# Reading a Binding Site Edit by Edit: A Minibinder for a YkgJ Family Cysteine Cluster Protein

What do you do with a tyrosine that sits out on a loop, offering a flat aromatic ring with a polar tip? That is the most distinctive feature of this site, on a YkgJ family cysteine cluster protein from a Spirochaetaceae bacterium. The binder is a 93-residue minibinder.

Target: MPIQGDSFYSKGLRFCCTECSLCCRFDSGYVFLSQSELSRLADRFSLSHERFIERYCRVIDLGVVSRLTLREQKNLDCVFWKHGGCTVYEDRPLQCRSFPFWPAHMSTPEQWLDLERECPGINVGPTHTAATIDAWLETRERLPLLDPRRHQPKRGDGE

Starting design: MRRIRRQKTEEDGKVRYAVEVESEDYVMYLVIYEEDGKVRAEAEIYLKESGEVLSLSLELDFDLRKLKPIDFDEVVRVFDEMLERRLEREGRR

A model of the two together, with the target as the first chain:
């Protein structure tokens, strides 16, 4: 099907997570958190924000900004990966929940095709409409990432 | 609307990424490479409304051999925040 203008996915794209764990294992990379994602995960573990950060996160210093990212295990698996998959699957950060619909995959059809080498769910399963894909891209674009040096959650905030 | 095109090149055994980013507000030309065991990212940002060209750079605690597509999105987000902070520091309102 022809791709309209700047969007090769005007007719939608197929994707289904097969739970292969490749995105979580052996080099999970950086998973930067927003304030709301920190709160959601800390609540899941019944921890204060401070205790959750101490146990499961690290601060990355990027000079003018800092970021809070999830820790990796010694073999570079995501801190939340265990045999059988992601232990926080239902509460995954937006980065993980929105995969594969990231700007870096959606600029050209070649970028999308390159994903097939790394993820068996690409071009399999239900069709996600262009509108759904665009909603993921916009949601990610608008989600402010936490800068732990600039903003610290107050303990009594409850949020 | 954000478009990210990236191209990997290798010269003398060293990897470099050239990345072009287009958004509503700017066009960014970004180069990511390793120098002295550190990863550097250097951007020229062409602001569409004002026509200004800004040069920004970062050292990143990344392993260049292990960059994933999401890492390029995140580098762009860091440059967006650097740009915002630079404009605030210069008193632009």

The tyrosine is the target's Y30. Around it lie greasy residues (F32, L62, V64, V65), acids (D27, E72, E141) and bases (R58, R67, R140, R150). In the starting model, the binder's F62 covers Y30, its I70 rests on the target's Q95, W102 and R140, and its R77 reaches the backbone of R140 and L143.

Everything here is computed, not measured: each effect comes from comparing how a structure prediction model rates the interface. Whether any of these designs binds in reality is unknown. Each trial edits the template, meaning the best design so far.

## Trial 1: R85E

I'm planning to introduce R85E, a charge reversal on the binder's helix 1. What happens to binding?

Result: Predicted binding stays put, and the template is unchanged. R85 packs against the target's V64 and its side chain hydrogen-bonds to that residue's backbone, but it also sits near R150, another positive charge. E85 has no steady contact. Perhaps losing the contact and losing the like-charge clash roughly cancel.

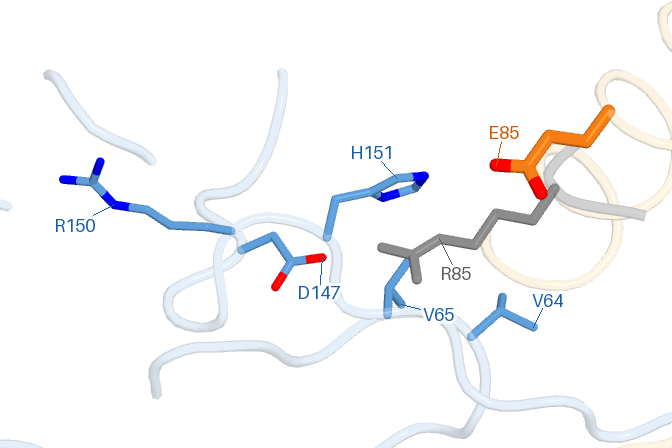
R85E in close-up, with the old side chain gray, the new one orange and target residues, including V64 and R150, blue. The close-ups each come from a single predicted structure, whose polar contacts are dashed; the text follows the consensus of the predictions, so the two can differ.

## Trial 2: D73F and R77W

Should I expect D73F and R77W, both on helix 1, to leave binding to the target intact, or change it?

Result: Change it, for the worse, the model predicts; the template stays. D73 packs on the target's P103 and A104, and its side chain hydrogen-bonds to the backbone of A104. F73 packs on P103 and R140 instead. R77 loses its hydrogen bonds to the backbone of R140 and L143 and its packing on L145, and W77 finds no steady contact. Elsewhere, the binder's R2 loses a salt bridge with E141, and R6 a hydrogen bond to the backbone of A104. The likely cost is polar bonds that aromatic rings don't replace, though the pair can't be separated.

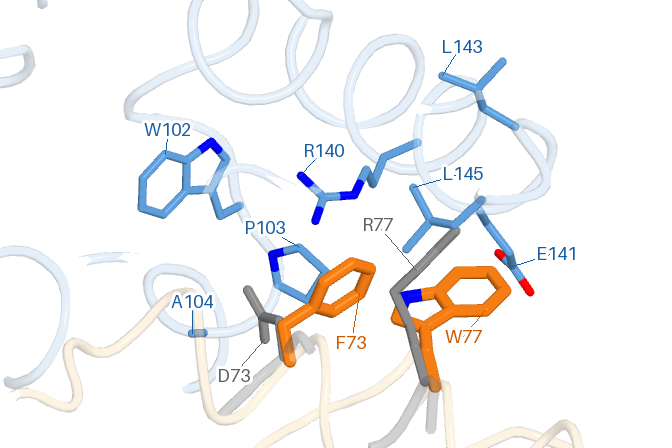
D73F and R77W in close-up, beside target residues P103, A104, R140 and L143.

## Trial 3: R77V and V78W

In the computational model, do R77V and V78W, neighbors on helix 1, tighten or loosen the complex with the target?

Result: They loosen the complex, so the template stays. V77, like W77 before it, has no steady contact where R77 has its backbone hydrogen bonds. W78 still packs on the target's L62 and V65, just as V78 does. The binder's D61 gains a salt bridge with R58, while R2 again loses E141. Losing the arginine is a plausible cause, since both trials that remove it do worse, but each also carries a second edit.

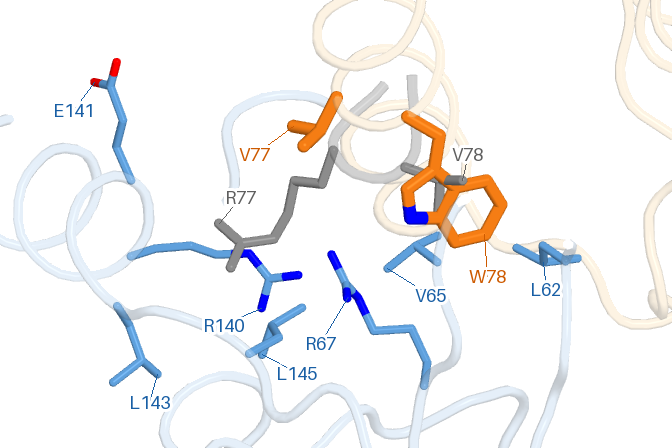
R77V and V78W in close-up, near target residues L62, V65, R140 and L143.

## Trial 4: L60M

I'm planning to introduce L60M, on the binder's strand 5. What happens to binding?

Result: Predicted binding increases, and M60 joins the template. Yet both side chains pack on the target's L62. Nearby, the binder's D71 now touches Y30 and K66 lets go of D27, but the same two shifts accompany R85E, which changes nothing overall. The contacts don't explain this gain.

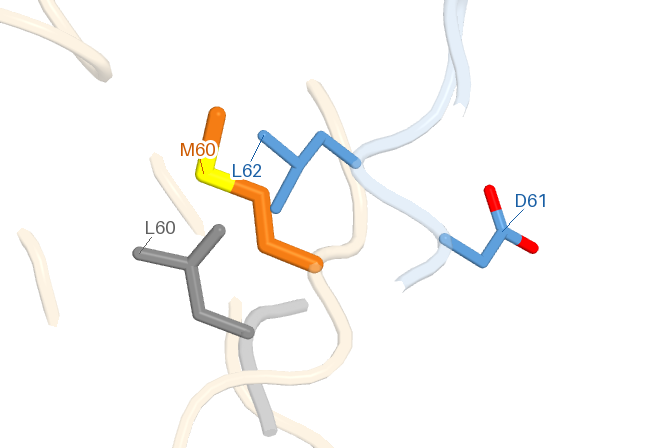
L60M in close-up, with target residues D61 and L62.

## Trial 5: F62V

Should I expect F62V, in the loop after strand 5, to leave binding to the target intact, or change it?

Result: Leave it intact, by the model's estimate; the template keeps F62. The phenylalanine packs on the target's Y30, F32 and L62, whereas the smaller valine keeps only Y30. The binder's E74 and V78 also lose L62, while K66 gains Y30. That new contact may offset some of the loss.

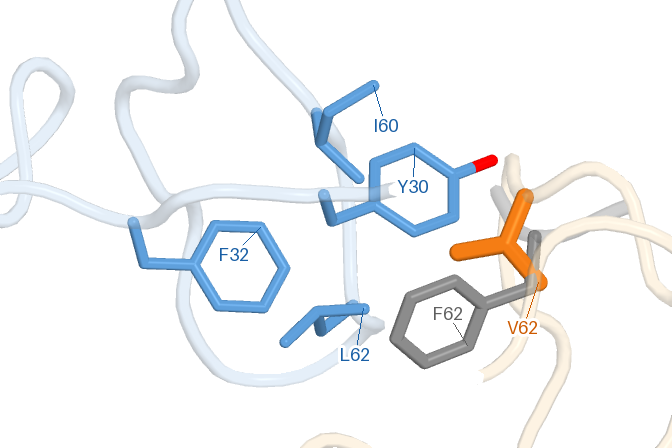
F62V in close-up, facing target residues Y30, F32, I60 and L62.

## Trial 6: R3K and L67N

In the computational model, do R3K, on strand 1, and L67N, in the loop before helix 1, tighten or loosen the complex with the target?

Result: They loosen it severely: the model can no longer place the binder with confidence. The template stays. Before the edits, R3 packs on the target's I3 and S107 and its side chain hydrogen-bonds to the backbone of D6, while L67 makes only slight contact with Y30. Lysine keeps the positive charge, and asparagine swaps a greasy side chain for a polar one. Nothing in these contacts accounts for so large a drop, or says which edit is responsible.

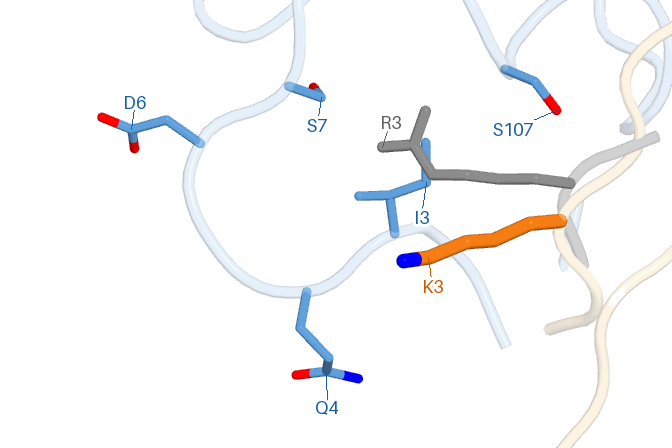
R3K in close-up, near target residues I3, D6 and S107.

## Trial 7: R6W

I'm planning to introduce R6W, on strand 1. What happens to binding?

Result: Predicted binding increases, and W6 joins the template. The tryptophan itself makes only the same marginal contact with the target's A104 and Q111 as the arginine. The changes are around it: the binder's I4 now packs on A104, and D73 trades its packing and hydrogen bond at A104 for a salt bridge with R140. D71 loses Y30. The new pairing of opposite charges may contribute to the gain.

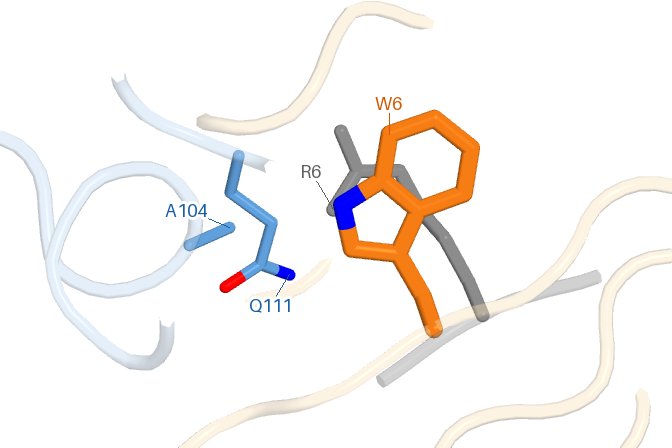
R6W in close-up, with target residues A104 and Q111.

## Trial 8: E74R

Should I expect E74R, a charge reversal on helix 1, to leave binding to the target intact, or change it?

Result: Change it, much for the worse, the model predicts; again it finds no reliable placement. The template keeps E74, which packs on the target's F32, L62 and R67 and forms a salt bridge with R67. An arginine here would put positive charge near positive charge, so repulsion is a reasonable inference.

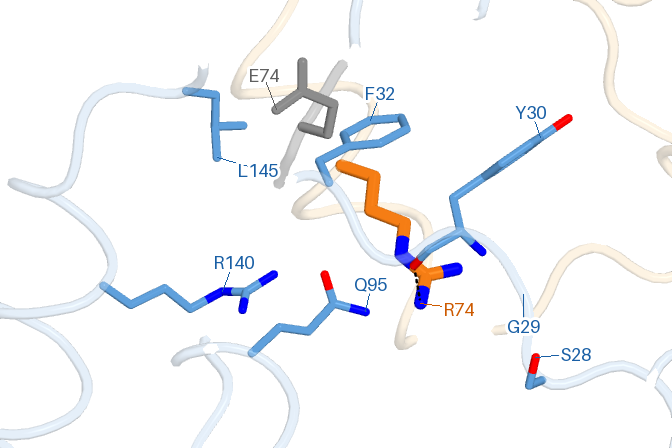
E74R in close-up, around target residues Y30, F32, R140 and L145.

## Trial 9: K66R and E74V

In the computational model, do K66R, in the loop before helix 1, and E74V, on that helix, tighten or loosen the complex with the target?

Result: They tighten the complex, and both edits join the template. K66 has a salt bridge with the target's E72; R66 keeps it, adds one with D27 and packs on L76, despite R58's like charge nearby. V74 gives up the salt bridge with R67 but packs on F32 and L145. Elsewhere the binder's M1 meets the target's M1, and its D61 loses I60. The extra acid pairing and the greasy contact are both plausible helpers, but the trial can't divide the credit.

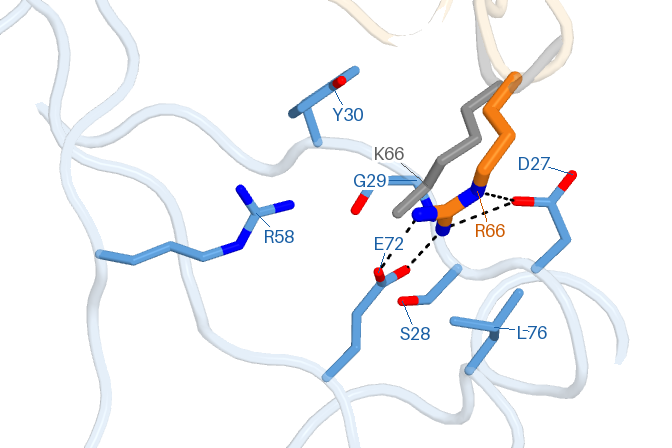
K66R in close-up, near target residues D27, R58, E72 and L76.

## Trial 10: M1W and R66H

I'm planning to introduce M1W, at the binder's first residue, and R66H. What happens to binding?

Result: Predicted binding decreases sharply, and the template is unchanged. M1 packs on the target's M1, D134 and L137; W1 has only faint contact with M1 and E141. H66 still packs on D27 but loses both salt bridges and the packing on L76. The binder's R77 gains L145 and V78 loses L62. Histidine, usually carrying little charge, is a weaker partner for acids, which may be part of the cost; the share owed to M1W is unknown.

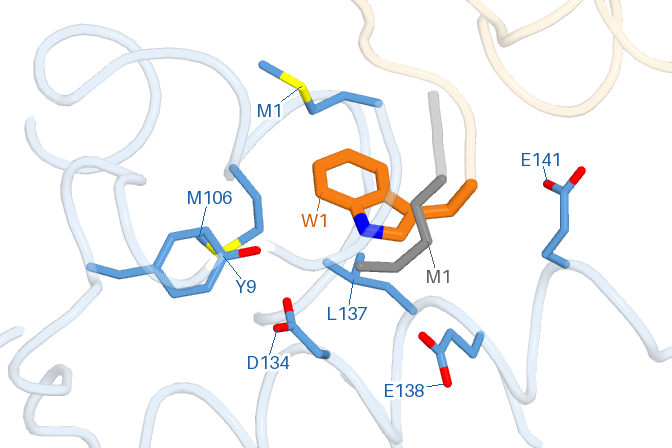
M1W in close-up, near target residues M1, D134, L137 and E141.

## Trial 11: L58E and F62V

Should I expect L58E, on strand 5, and F62V, now on a newer template, to leave binding to the target intact, or change it?

Result: Change it, for the better, the model predicts, and both edits join the template. L58 scarcely meets the target's L62; E58 packs on G63 and its side chain hydrogen-bonds to the backbone of V64. V62 again keeps only Y30 of F62's three contacts. The binder's L67 and D71 now pack on Y30, and K68 gains a hydrogen bond to the backbone of S28, while M1 loses the target's M1 and V78 loses V65. The new bond from E58 may matter, as F62V alone changes little in trial 5, but that template is different.

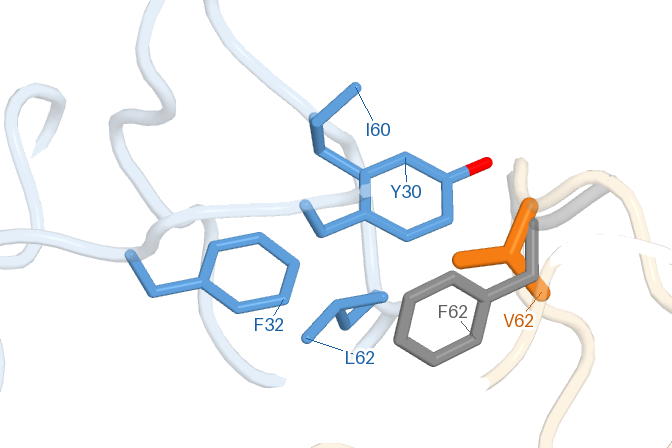
F62V in close-up, facing target residues Y30, F32, I60 and L62.

## Trial 12: M60I

In the computational model, does M60I, on strand 5, tighten or loosen the complex with the target?

Result: Neither; the modelled complex is about as strong, and M60 stays. Both side chains pack on the target's L62, which fits a spot that accepts more than one greasy shape.

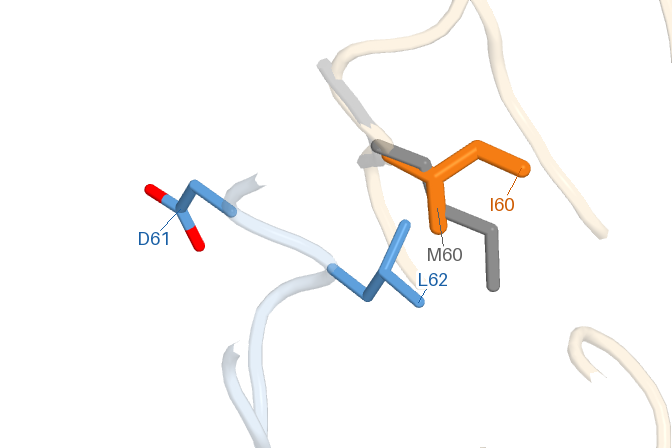
M60I in close-up, with target residues D61 and L62.

## Trial 13: R3S

I'm planning to introduce R3S, on strand 1. What happens to binding?

Result: Predicted binding stays put, and R3 stays. In this template R3 makes only slight contact with the target's S107, and so does the shorter S3. With so little at stake, a small effect is unsurprising. Does this clear R3K of the collapse in trial 6? Not quite: the template and the replacement both differ.

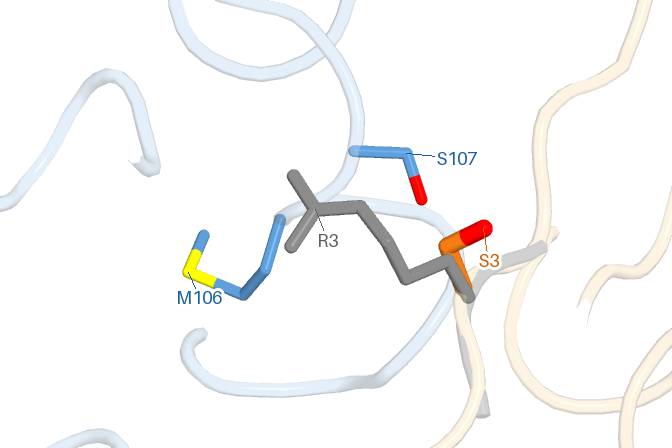
R3S in close-up, with target residues M106 and S107.

## Trial 14: I4L and F72M

Should I expect I4L, on strand 1, and F72M, on helix 1, to leave binding to the target intact, or change it?

Result: Leave it intact, by the model's estimate; the template is unchanged. L4 still packs on the target's A104, though it loses P103, and the binder's backbone at this position keeps its hydrogen bond to S107. F72 has only a marginal contact with A104, and M72 has none that lasts. One greasy residue for another probably preserves most of what counts.

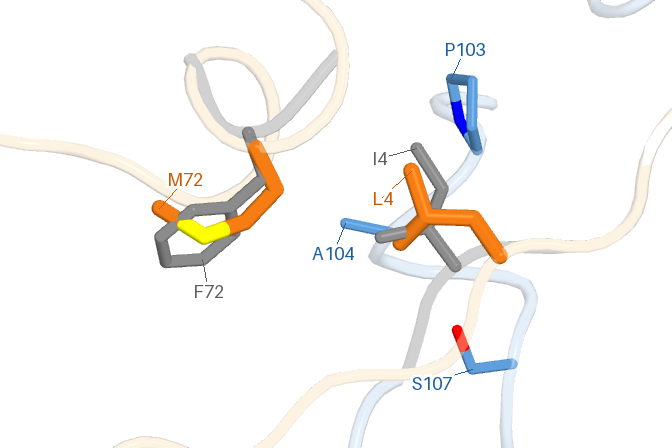
I4L and F72M in close-up, near target residues P103, A104 and S107.

## Trial 15: M60L

In the computational model, does M60L, which restores the starting residue on strand 5, tighten or loosen the complex with the target?

Result: Neither; the modelled complex is about as strong, and M60 stays. L60 packs on the target's L62 as M60 does, and the binder's R5 picks up S107. The earlier gain from L60M has no mirror-image loss here, so it may depend on the template around it.

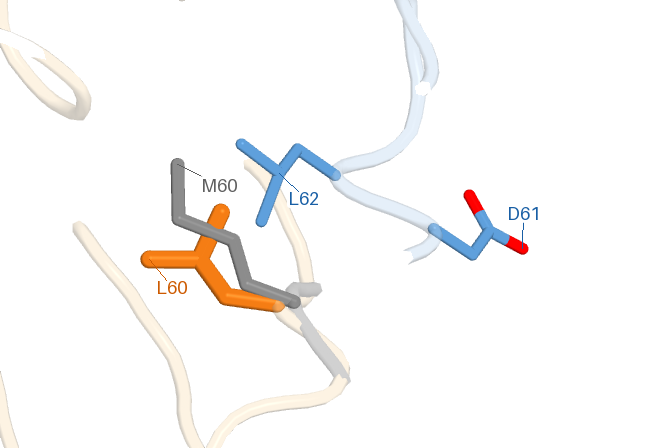
M60L in close-up, with target residues D61 and L62.

## Trial 16: D63E and P69M

I'm planning to introduce D63E, in the loop after strand 5, and P69M, at the start of helix 1. What happens to binding?

Result: Predicted binding decreases, and the template stays. E63 keeps the backbone hydrogen bond to the target's Y30. M69 gives up P69's packing on H105 for slight contact with W102 and E118. W6 gains packing and a backbone hydrogen bond at Q111, and D71 gains W102, but I4 loses A104, R66 loses L76, and K68 loses its hydrogen bond to the backbone of D27. The lost proline contact is a possible cause, though the edits come together.

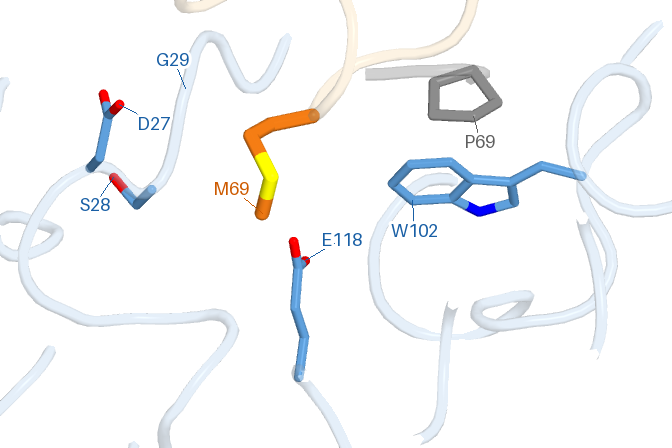
P69M in close-up, with the old binder laid onto the new pose, near target residues D27, W102 and E118.

## The final design

The best design is the template from trial 11, carrying R6W, L58E, L60M, F62V, K66R and E74V. Its predicted binding is far better than the starting design's, and its modelled interface is confident.

Final design: MRRIRWQKTEEDGKVRYAVEVESEDYVMYLVIYEEDGKVRAEAEIYLKESGEVLSLSEEMDVDLRRLKPIDFDVVVRVFDEMLERRLEREGRR

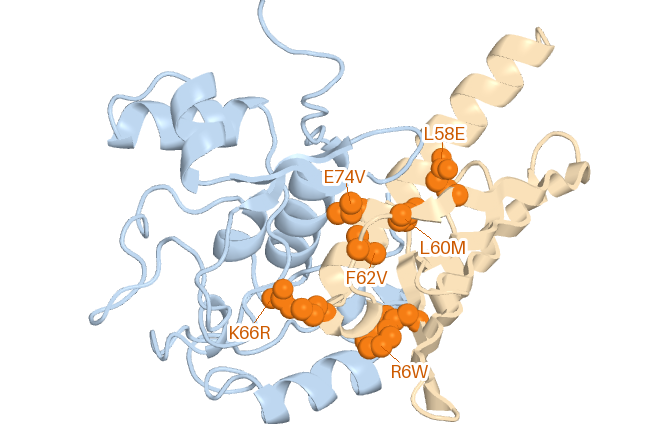
The whole final complex, with the target pale blue, the binder pale orange and the side chains changed from the start shown as orange spheres.

## What this target wants from a binder

The predictions favor a greasy side chain at binder position 60, against the target's L62; leucine, isoleucine and methionine perform alike in the later template. Position 4 also tolerates leucine for isoleucine, as tested alongside F72M. At 62, valine is enough to meet Y30.

Charge needs more care. Position 66 looks best with arginine, facing the acids D27 and E72, though its gain and the loss with histidine both come from paired edits. At 74, avoid arginine; valine, facing F32 and L145, is in the best design. Glutamate at 58 can reach the backbone of V64, again with its own share unproven.

Keep arginine at 77, where it holds the backbone of R140 and L143: both trials that replace it do worse, each with a partner edit. Aspartate at 73, which pairs with R140 in the final model, and proline at 69, resting on H105, are also sensible to keep, with the same doubt. Positions 3 and 85 look more forgiving, since R3S and R85E change little, but R3K with L67N is a warning against altering that pair together.